# Fitting a nanobody to a polyketide cyclase

An arginine reaches out from a β-strand of the target, a polyketide cyclase from Micrococcales (the sequence may cover just one domain). It can offer a partner both a positive charge and a long hydrocarbon stem to lean on. Around it lie more arginines, small nonpolar residues and neighbouring loops.

Target sequence: MAATIWATRRSCRATGAAAPEVVWERYSTPTRWTQWAPHLTGVQASTPVIRAGTTGTVTALHVVRARFVVAEVDEAARSWSWTVRTGPVRLHLEHTVTGARDGGTSTGLSVEGPGLVVAAYLPIAARALQRLVTP

Starting nanobody: QVQLVESGGGLVQSGDSLRLSCTASGRDLDDAFMGWYRQAPGKRRELVADILGVDLPYYADSVKGRFTISRDNTKDTVYLQMNSLKPEDTAVYYCNAEDFVDGKEYWGKGTQVTVSS

Predicted structure:
């Protein structure tokens, strides 16, 4: 149960043919985020591969700048989470990677934050996840 | 767990400066968001400034150019230097931290800043 009544949690999932290890590399390498998430136009990170405590900035649509911190990275489970903040607006994101039939991948995303922001973000994120799981 | 203790508030005149301090105890928060919110009577609590690590600050428009946030991780302390204070800066100032390890938000008890004409 969220501590605040304005917080909303929404989820989406994508399945595609890219192998799980490829999808995980795309998630865990911040400089690759702009390759599968077209809404992101810039990324800088404190480490080349994410780990708990990795900080950085992302730029969306050339104008919205946000700061982020990676919260958890579980390489064995292929899951990770991070918090992204632009001004007073905060999103907490959790990602999972699981195998799918025929060597492909199913990836999940859970987003928590202000309801209108989550509602606006989720369709954009869903399109990015489809690209993420594409070979 | 994490405890946050603010200091440095007080009564000052318009145009004066104050420096707030917030010290964290418990866990190392070096890579967390830490900063300051304020709440005036009858108003909503608003973000004033915060900093991620030591080099990624954010400032609300109402304080840009007048307030400076800084962080000294060797003392687990965040500072808010408040220059050119105005009566509209009068509020209780709360330290806040967002701990990425446990996913929780922590709040101090607040320190009063009062700016008279």
């Amino acid at each position: 149960m969220a501590a605040t009544i304005w917080a909303t949690r929404r989820s989406c999932r994508a399945t595609g043919a890219a192998a799980p290890e490829v999808v995980w590399e795309r998630y865990s390498t911040p400089t690759r985020w702009t390759q599968w998430a077209p809404h992101l136009t810039g990324v800088q990170a404190s480490t080349p591969v994410i780990r708990a405590g990795t900080t950085g900035t992302v730029t969306a649509l050339h104008v919205v700048r946000a700061r982020f911190v990676v919260a958890e990275v579980d390489e064995a489970a292929r899951s990770w989470s991070w918090t992204v903040r632009t001004g007073p607006v905060r999103l907490h994101l959790e990602h999972t990677v699981t195998g799918a039939r025929d060597g492909g991948t199913s990836t999940g995303l859970s987003v928590e934050g202000p309801g209108l922001v989550v509602a606006a973000y989720l369709p954009i994120a869903a399109r990015a996840l489809q690209r993420l799981v594409t070979p | 767990q994490v405890q946050l203790v603010e200091s440095g508030g007080g009564l000052v005149q318009s145009g004066d400066s104050l420096r707030l301090s917030c010290t964290a105890s418990g866990r190392d928060l070096d890579d967390a968001f830490m900063g300051w919110y304020r709440q005036a009577p009858g108003k909503r609590r608003e973000l004033v400034a915060d900093i991620l690590g030591v080099d990624l600050p954010y400032y609300a428009d109402s304080v840009k150019g007048r307030f400076t946030i800084s962080r000294d991780n060797t003392k687990d302390t965040v500072y808010l230097q408040m220059n050119s204070l105005k009566p509209e800066d009068t509020a209780v100032y709360y330290c806040n931290a967002e701990d990425f390890v446990d996913g929780k938000e922590y709040w101090g008890k607040g320190t009063q800043v009062t700016v008279s004409s």

All structures and outcomes here were computed rather than measured, with the effect of each change inferred from a modelled interface. Residues are numbered sequentially along each chain, not by an antibody scheme.

In the starting model, the nanobody's Phe33, Asp50, Leu52 and Leu56 gathered around that arginine, the target's Arg67. Each variant was built on the best design so far, called the template, and compared with it. All substitutions were in the nanobody, whose binding loops are CDR1, CDR2 and CDR3.

## 1. Glu98Thr

Glu98Thr, in CDR3, was predicted to bind far more weakly. The glutamate had formed salt bridges with the target's Arg85 and Arg90 and had also rested against Arg90. Threonine is shorter and neutral, so it probably could neither reach nor offset those charges. No reliable binding pose emerged, and the starting design remained the template.

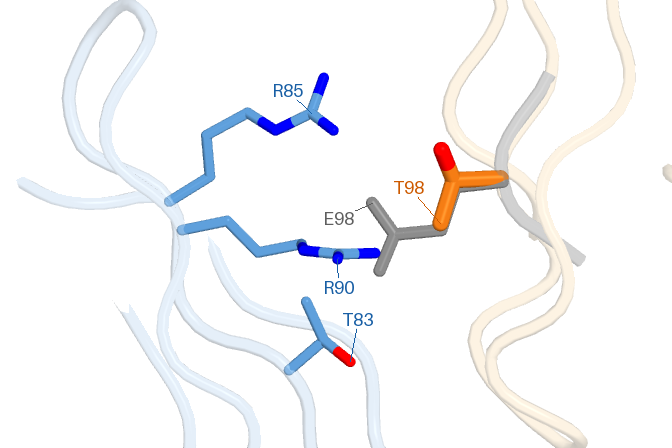
Glu98Thr laid onto the earlier design's pose, with the old side chain in gray, the new one in orange and the target's Thr83, Arg85 and Arg90 in blue. Only one of the repeated predictions is pictured each time, with dashes for its possible hydrogen bonds; the text follows the consensus of the predictions, so the two can differ.

## 2. Phe100Tyr

With Phe100Tyr, also in CDR3, the nanobody was predicted to bind better. Phenylalanine had lain against the target's Gly53, Val69 and Ala71. Tyrosine kept those contacts and added the target's Ala52, perhaps because its hydroxyl extends the ring's reach over these small residues. This variant became the template.

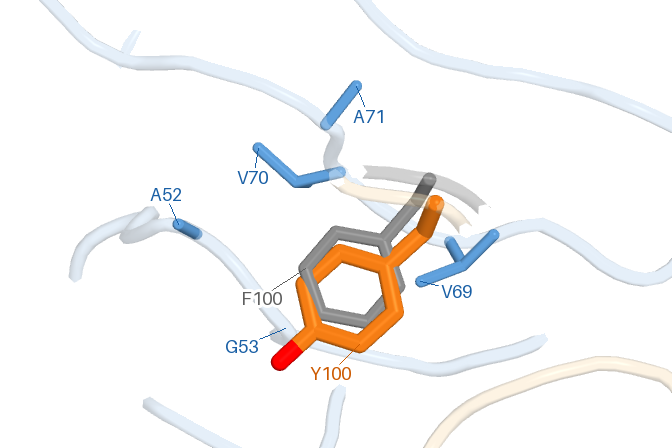
Phe100Tyr beside the target's Ala52, Gly53, Val69, Val70 and Ala71.

## 3. Tyr100Pro

Tyr100Pro left predicted binding about the same. Of the patch that tyrosine had covered, proline touched only the target's Val69, and the nanobody's Glu98 lost a hydrogen bond to the target's Thr83. The contacts do not explain why these losses cost so little, though proline's stiffening of the loop might have compensated. The template kept Tyr100.

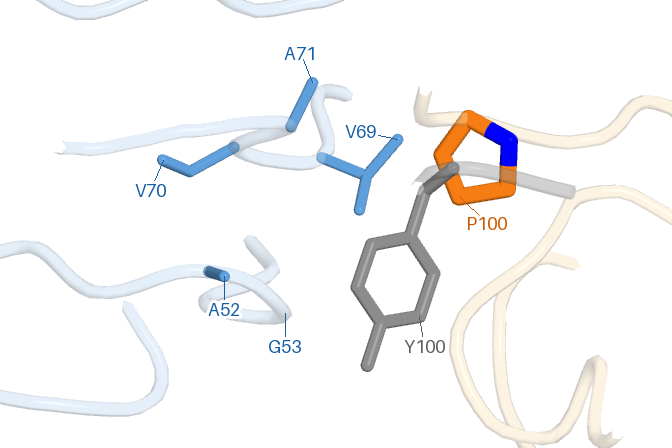
Tyr100Pro with the target's Ala52, Gly53, Val69, Val70 and Ala71.

## 4. Glu98Arg

The Glu98Arg variant was predicted to bind much worse. In the template, glutamate paired with the target's Arg85 and Arg90 and hydrogen-bonded to its Thr83. Arginine would bring a positive charge to an already positive patch, and the variant could not be placed on the target with confidence. Since neutral threonine had also fared badly, losing the acid may have been enough, even without repulsion. Glu98 stayed.

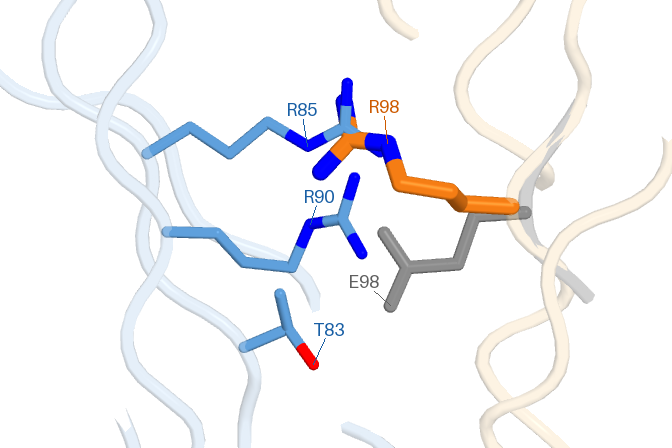
Glu98Arg laid onto the earlier design's pose, near the target's Thr83, Arg85 and Arg90.

## 5. Ala32Gly

Ala32Gly, in CDR1, was predicted to bind more tightly. Neither residue made lasting contact with the target, so any benefit was presumably indirect. Glycine allows backbone angles that alanine disfavors, which may have helped the neighbouring Phe33 settle. Gly32 was carried forward.

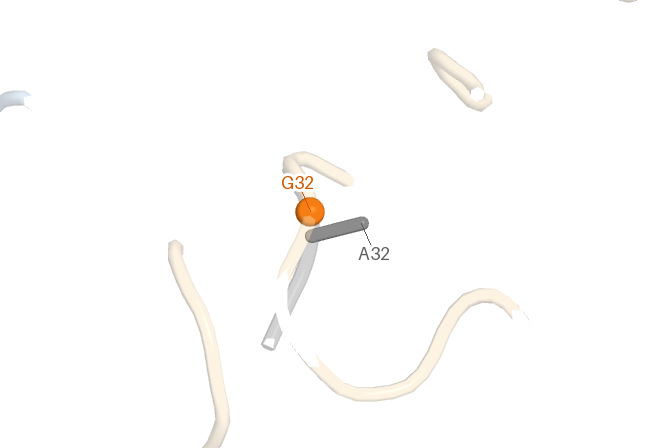
Ala32Gly, with no target residue close enough to be drawn.

## 6. Val101Arg

Val101Arg, in CDR3, gave a design predicted to bind better. Valine had made no persistent contact, whereas arginine grazed the target's Ala71 and Glu72. Elsewhere, the nanobody's Tyr100 rested on the target's Ala52, as it had in an earlier model, and its Asp31 lost contact with the target's Gly53.

Attraction to Glu72 is a tempting explanation, but no salt bridge formed. A polar residue may simply suit this peripheral position better than valine. Arg101 joined the template.

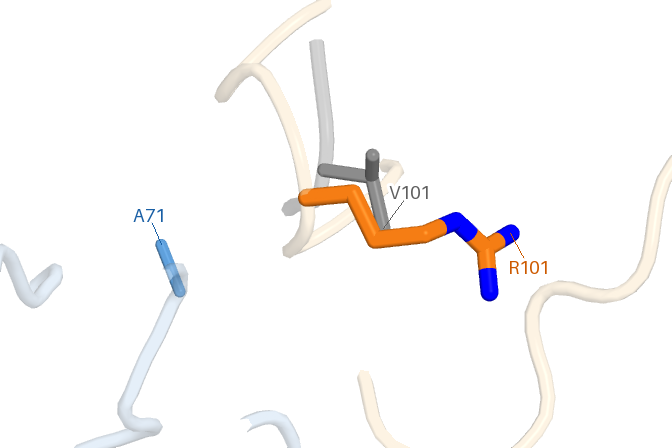
Val101Arg near the target's Ala71.

## 7. Tyr58Leu

The CDR2 substitution Tyr58Leu was predicted to bind far worse. Tyrosine had lain against Gly87 in a target loop, where the lack of a side chain lets a flat ring approach the backbone. Leucine leaned on the target's Arg67 instead.

The nanobody's Asp31 regained the target's Gly53, but other packing disappeared: the nanobody's Phe33 left the target's Val69, Leu47 left Pro88, and Leu56 no longer packed against Arg67. Such scattered losses suggest that the ring helped set the angle of the whole nanobody. Tyr58 was retained.

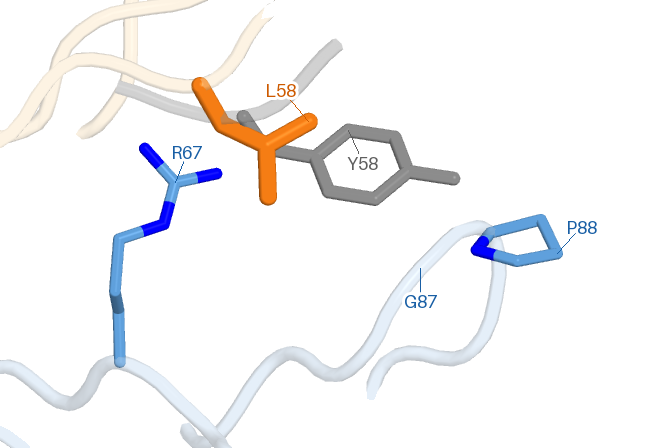
Tyr58Leu among the target's Arg67, Gly87 and Pro88.

## 8. Asp50Asn

Asp50Asn, in CDR2, was predicted to bind more weakly. Aspartate had formed salt bridges with the target's Arg67 and Arg85. Asparagine still hydrogen-bonded to Arg67, including through the backbone, but the ionic pairing was gone. Because the two side chains are nearly the same shape, the comparison points to charge as the useful property. The template kept Asp50.

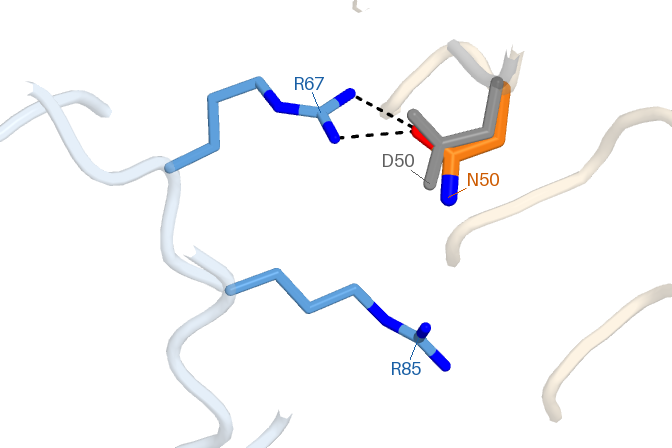
Asp50Asn with the target's Arg67 and Arg85.

## 9. Tyr58Ser

For Tyr58Ser, the prediction was weaker binding. Serine gave up the contact with the target's Gly87 and only brushed its Arg67, while the nanobody's framework residue Leu47 again came away from the target's Pro88.

Neither serine's hydroxyl nor leucine's nonpolar bulk had replaced tyrosine, suggesting that the ring's shape and reach mattered. Serine's penalty was the milder, and it disturbed less of the surrounding packing. The template was unchanged.

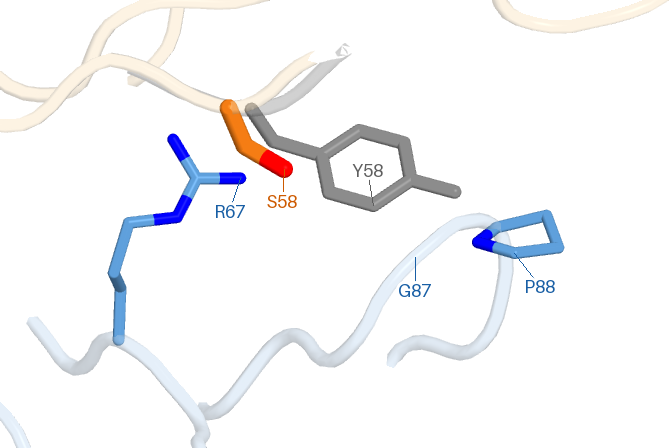
Tyr58Ser beside the target's Arg67, Gly87 and Pro88.

## 10. Leu56Arg + Pro57Arg + Tyr58Gln + Tyr100Leu

Together, Leu56Arg + Pro57Arg + Tyr58Gln + Tyr100Leu were predicted to bind much more weakly. In CDR2, Leu56 had nestled against the target's Gly56, Thr57 and Arg67, with a backbone hydrogen bond to Arg67, which Pro57 also touched lightly. Tyr58 had covered the target's Gly87, and Tyr100 the patch around its Val69.

The variant had no dependable pose. Placing new positive charges near Arg67 and removing the ring at position 58 are both plausible causes, but no single substitution can be blamed. None was kept.

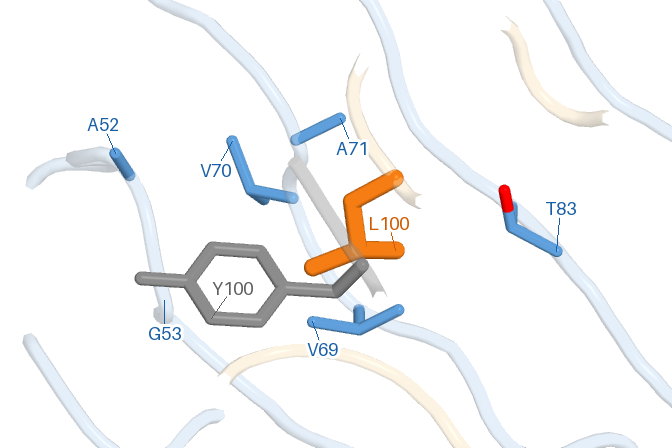
Tyr100Leu with the target's Ala52, Gly53, Val69, Val70, Ala71 and Thr83.

## 11. Ile51Arg

Ile51Arg, in CDR2, was predicted to bind worse. Both residues made only glancing contact with the target's Arg67, so the contacts offer no explanation. This position usually faces into the nanobody's fold, where a long, charged side chain could unsettle the loop, and repulsion from Arg67 is also possible. Ile51 remained.

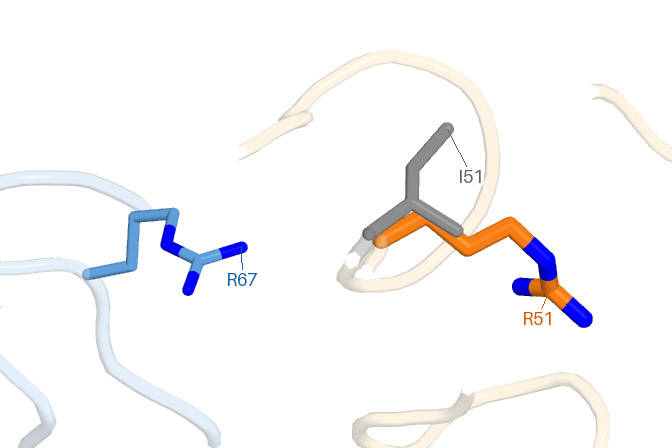
Ile51Arg near the target's Arg67.

## 12. Phe33Leu

With Phe33Leu, in CDR1, the design was predicted to bind far more weakly. The phenyl ring had spanned the target's Arg67, Val69 and Arg85. Leucine reached only Arg85, and the nanobody's Asp50 lost its salt bridge to that same arginine.

Aromatic faces stack well against arginine's flat, charged end, which leucine cannot imitate. The ring may therefore have both filled the centre of the site and held Arg85 in place for Asp50. Phe33 stayed in the template.

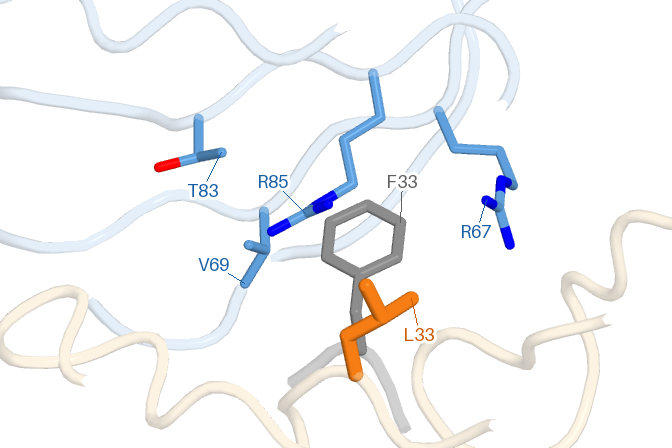
Phe33Leu amid the target's Arg67, Val69, Thr83 and Arg85.

## 13. Ile51Thr

Predicted binding was essentially unchanged by Ile51Thr. Threonine skimmed the target's Arg67 just as isoleucine had. Both are compact and branch close to the backbone, so the position may tolerate some polarity while being less suited to arginine's length or charge. With nothing gained, Ile51 was kept.

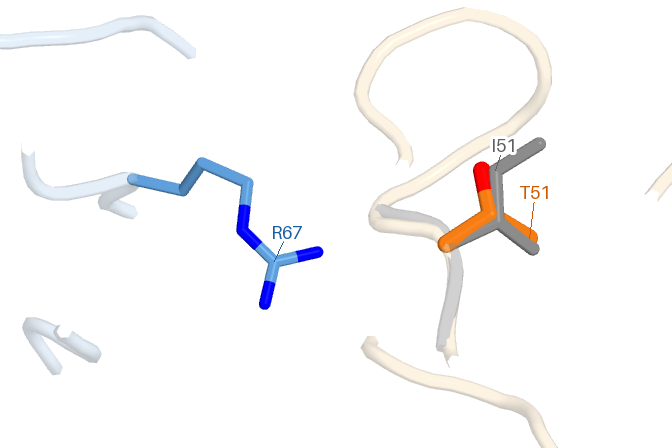
Ile51Thr near the target's Arg67.

## 14. Asp28Thr + Leu52Val + Val54Thr + Glu105Asp

The combination Asp28Thr + Leu52Val + Val54Thr + Glu105Asp was predicted to bind more tightly. Positions 28, in CDR1, and 54, in CDR2, had no stable target contact before or after. At position 52 of CDR2, valine kept leucine's contacts with the target's Thr55, Arg67 and Val69 but not with Phe68. The nanobody's Phe33 now reached that Phe68, along with the target's Thr83.

In CDR3, Glu105 had paired with the target's Arg85, whereas the shorter Asp105 paired with Arg90. The nanobody's Glu98 gave up its own bridge to Arg90, and its framework Tyr37 gained a hydrogen bond there. Closer seating of Phe33 or a better division of the arginines among the acids could explain the gain, but no substitution was tested alone. All were carried forward.

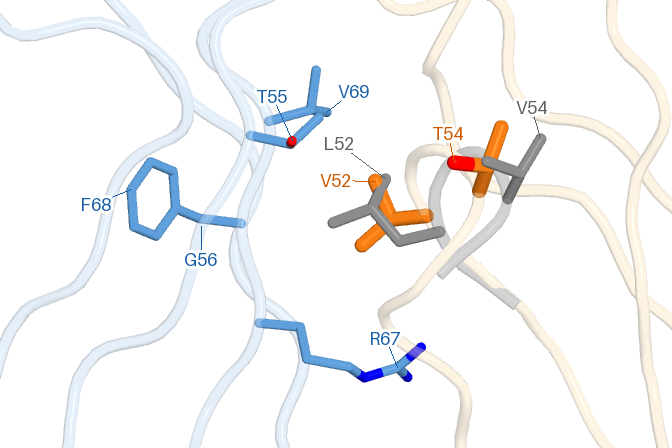
Leu52Val and Val54Thr beside the target's Thr55, Gly56, Arg67, Phe68 and Val69.

## 15. Arg101Ser

Arg101Ser was predicted to bind about as well as the template. Serine, like arginine, made only faint contact with the target's Glu72. The earlier gain from replacing valine therefore probably owed little to positive charge, and more to polarity or the loop's shape. The template kept Arg101.

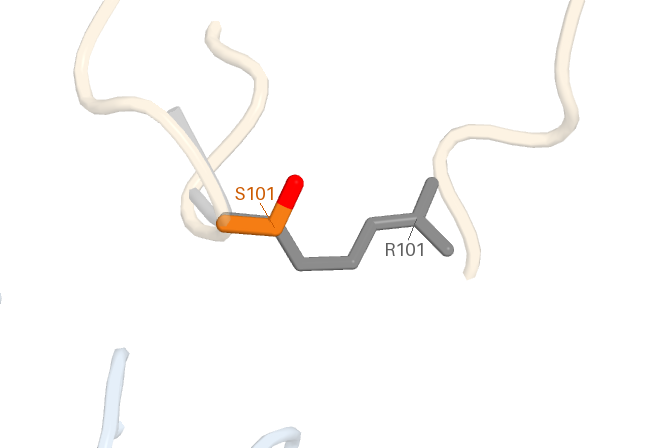
Arg101Ser, with no target residue near enough to be drawn.

## What this target wants from a binder

The best design was variant 14, which carried Asp28Thr + Ala32Gly + Leu52Val + Val54Thr + Phe100Tyr + Val101Arg + Glu105Asp. It was predicted to bind far better than the starting nanobody, and its interface was modelled with confidence.

Final nanobody: QVQLVESGGGLVQSGDSLRLSCTASGRTLDDGFMGWYRQAPGKRRELVADIVGTDLPYYADSVKGRFTISRDNTKDTVYLQMNSLKPEDTAVYYCNAEDYRDGKDYWGKGTQVTVSS

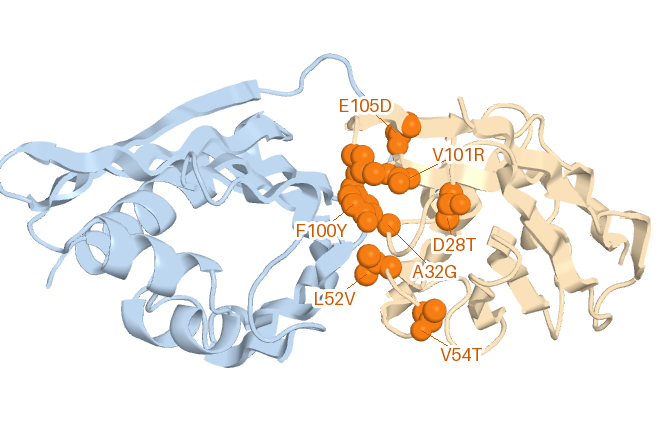
The whole final complex, with the target in pale blue, the nanobody in pale orange and side chains that differ from the start as orange spheres.

The predictions favored acids facing the target's arginines. In the final model, the nanobody's Asp50 paired with Arg67 and Arg85, and its Glu98 with Arg85. Its Asp105 paired with Arg90, which also hydrogen-bonded to the nanobody's Tyr37 and Asn96. The evidence for charge was most direct at positions 50 and 98.

They also favored aromatic rings at nanobody positions 33 and 58: phenylalanine across the target's Arg67, Val69 and Arg85, and tyrosine against its Gly87, with the nanobody's Leu47 on the adjacent Pro88. The nanobody's Val52 and Leu56 supplied nonpolar packing around Arg67, although neither was tested alone.

Other nanobody positions allowed more choice. Tyrosine or proline served at 100, arginine or serine at 101, and isoleucine or threonine at 51, while glycine was preferred to alanine at 32. The predictions argued against neutralizing Asp50 or Glu98, putting arginine at 51 or 98, and trading the rings at 33 or 58 for smaller side chains.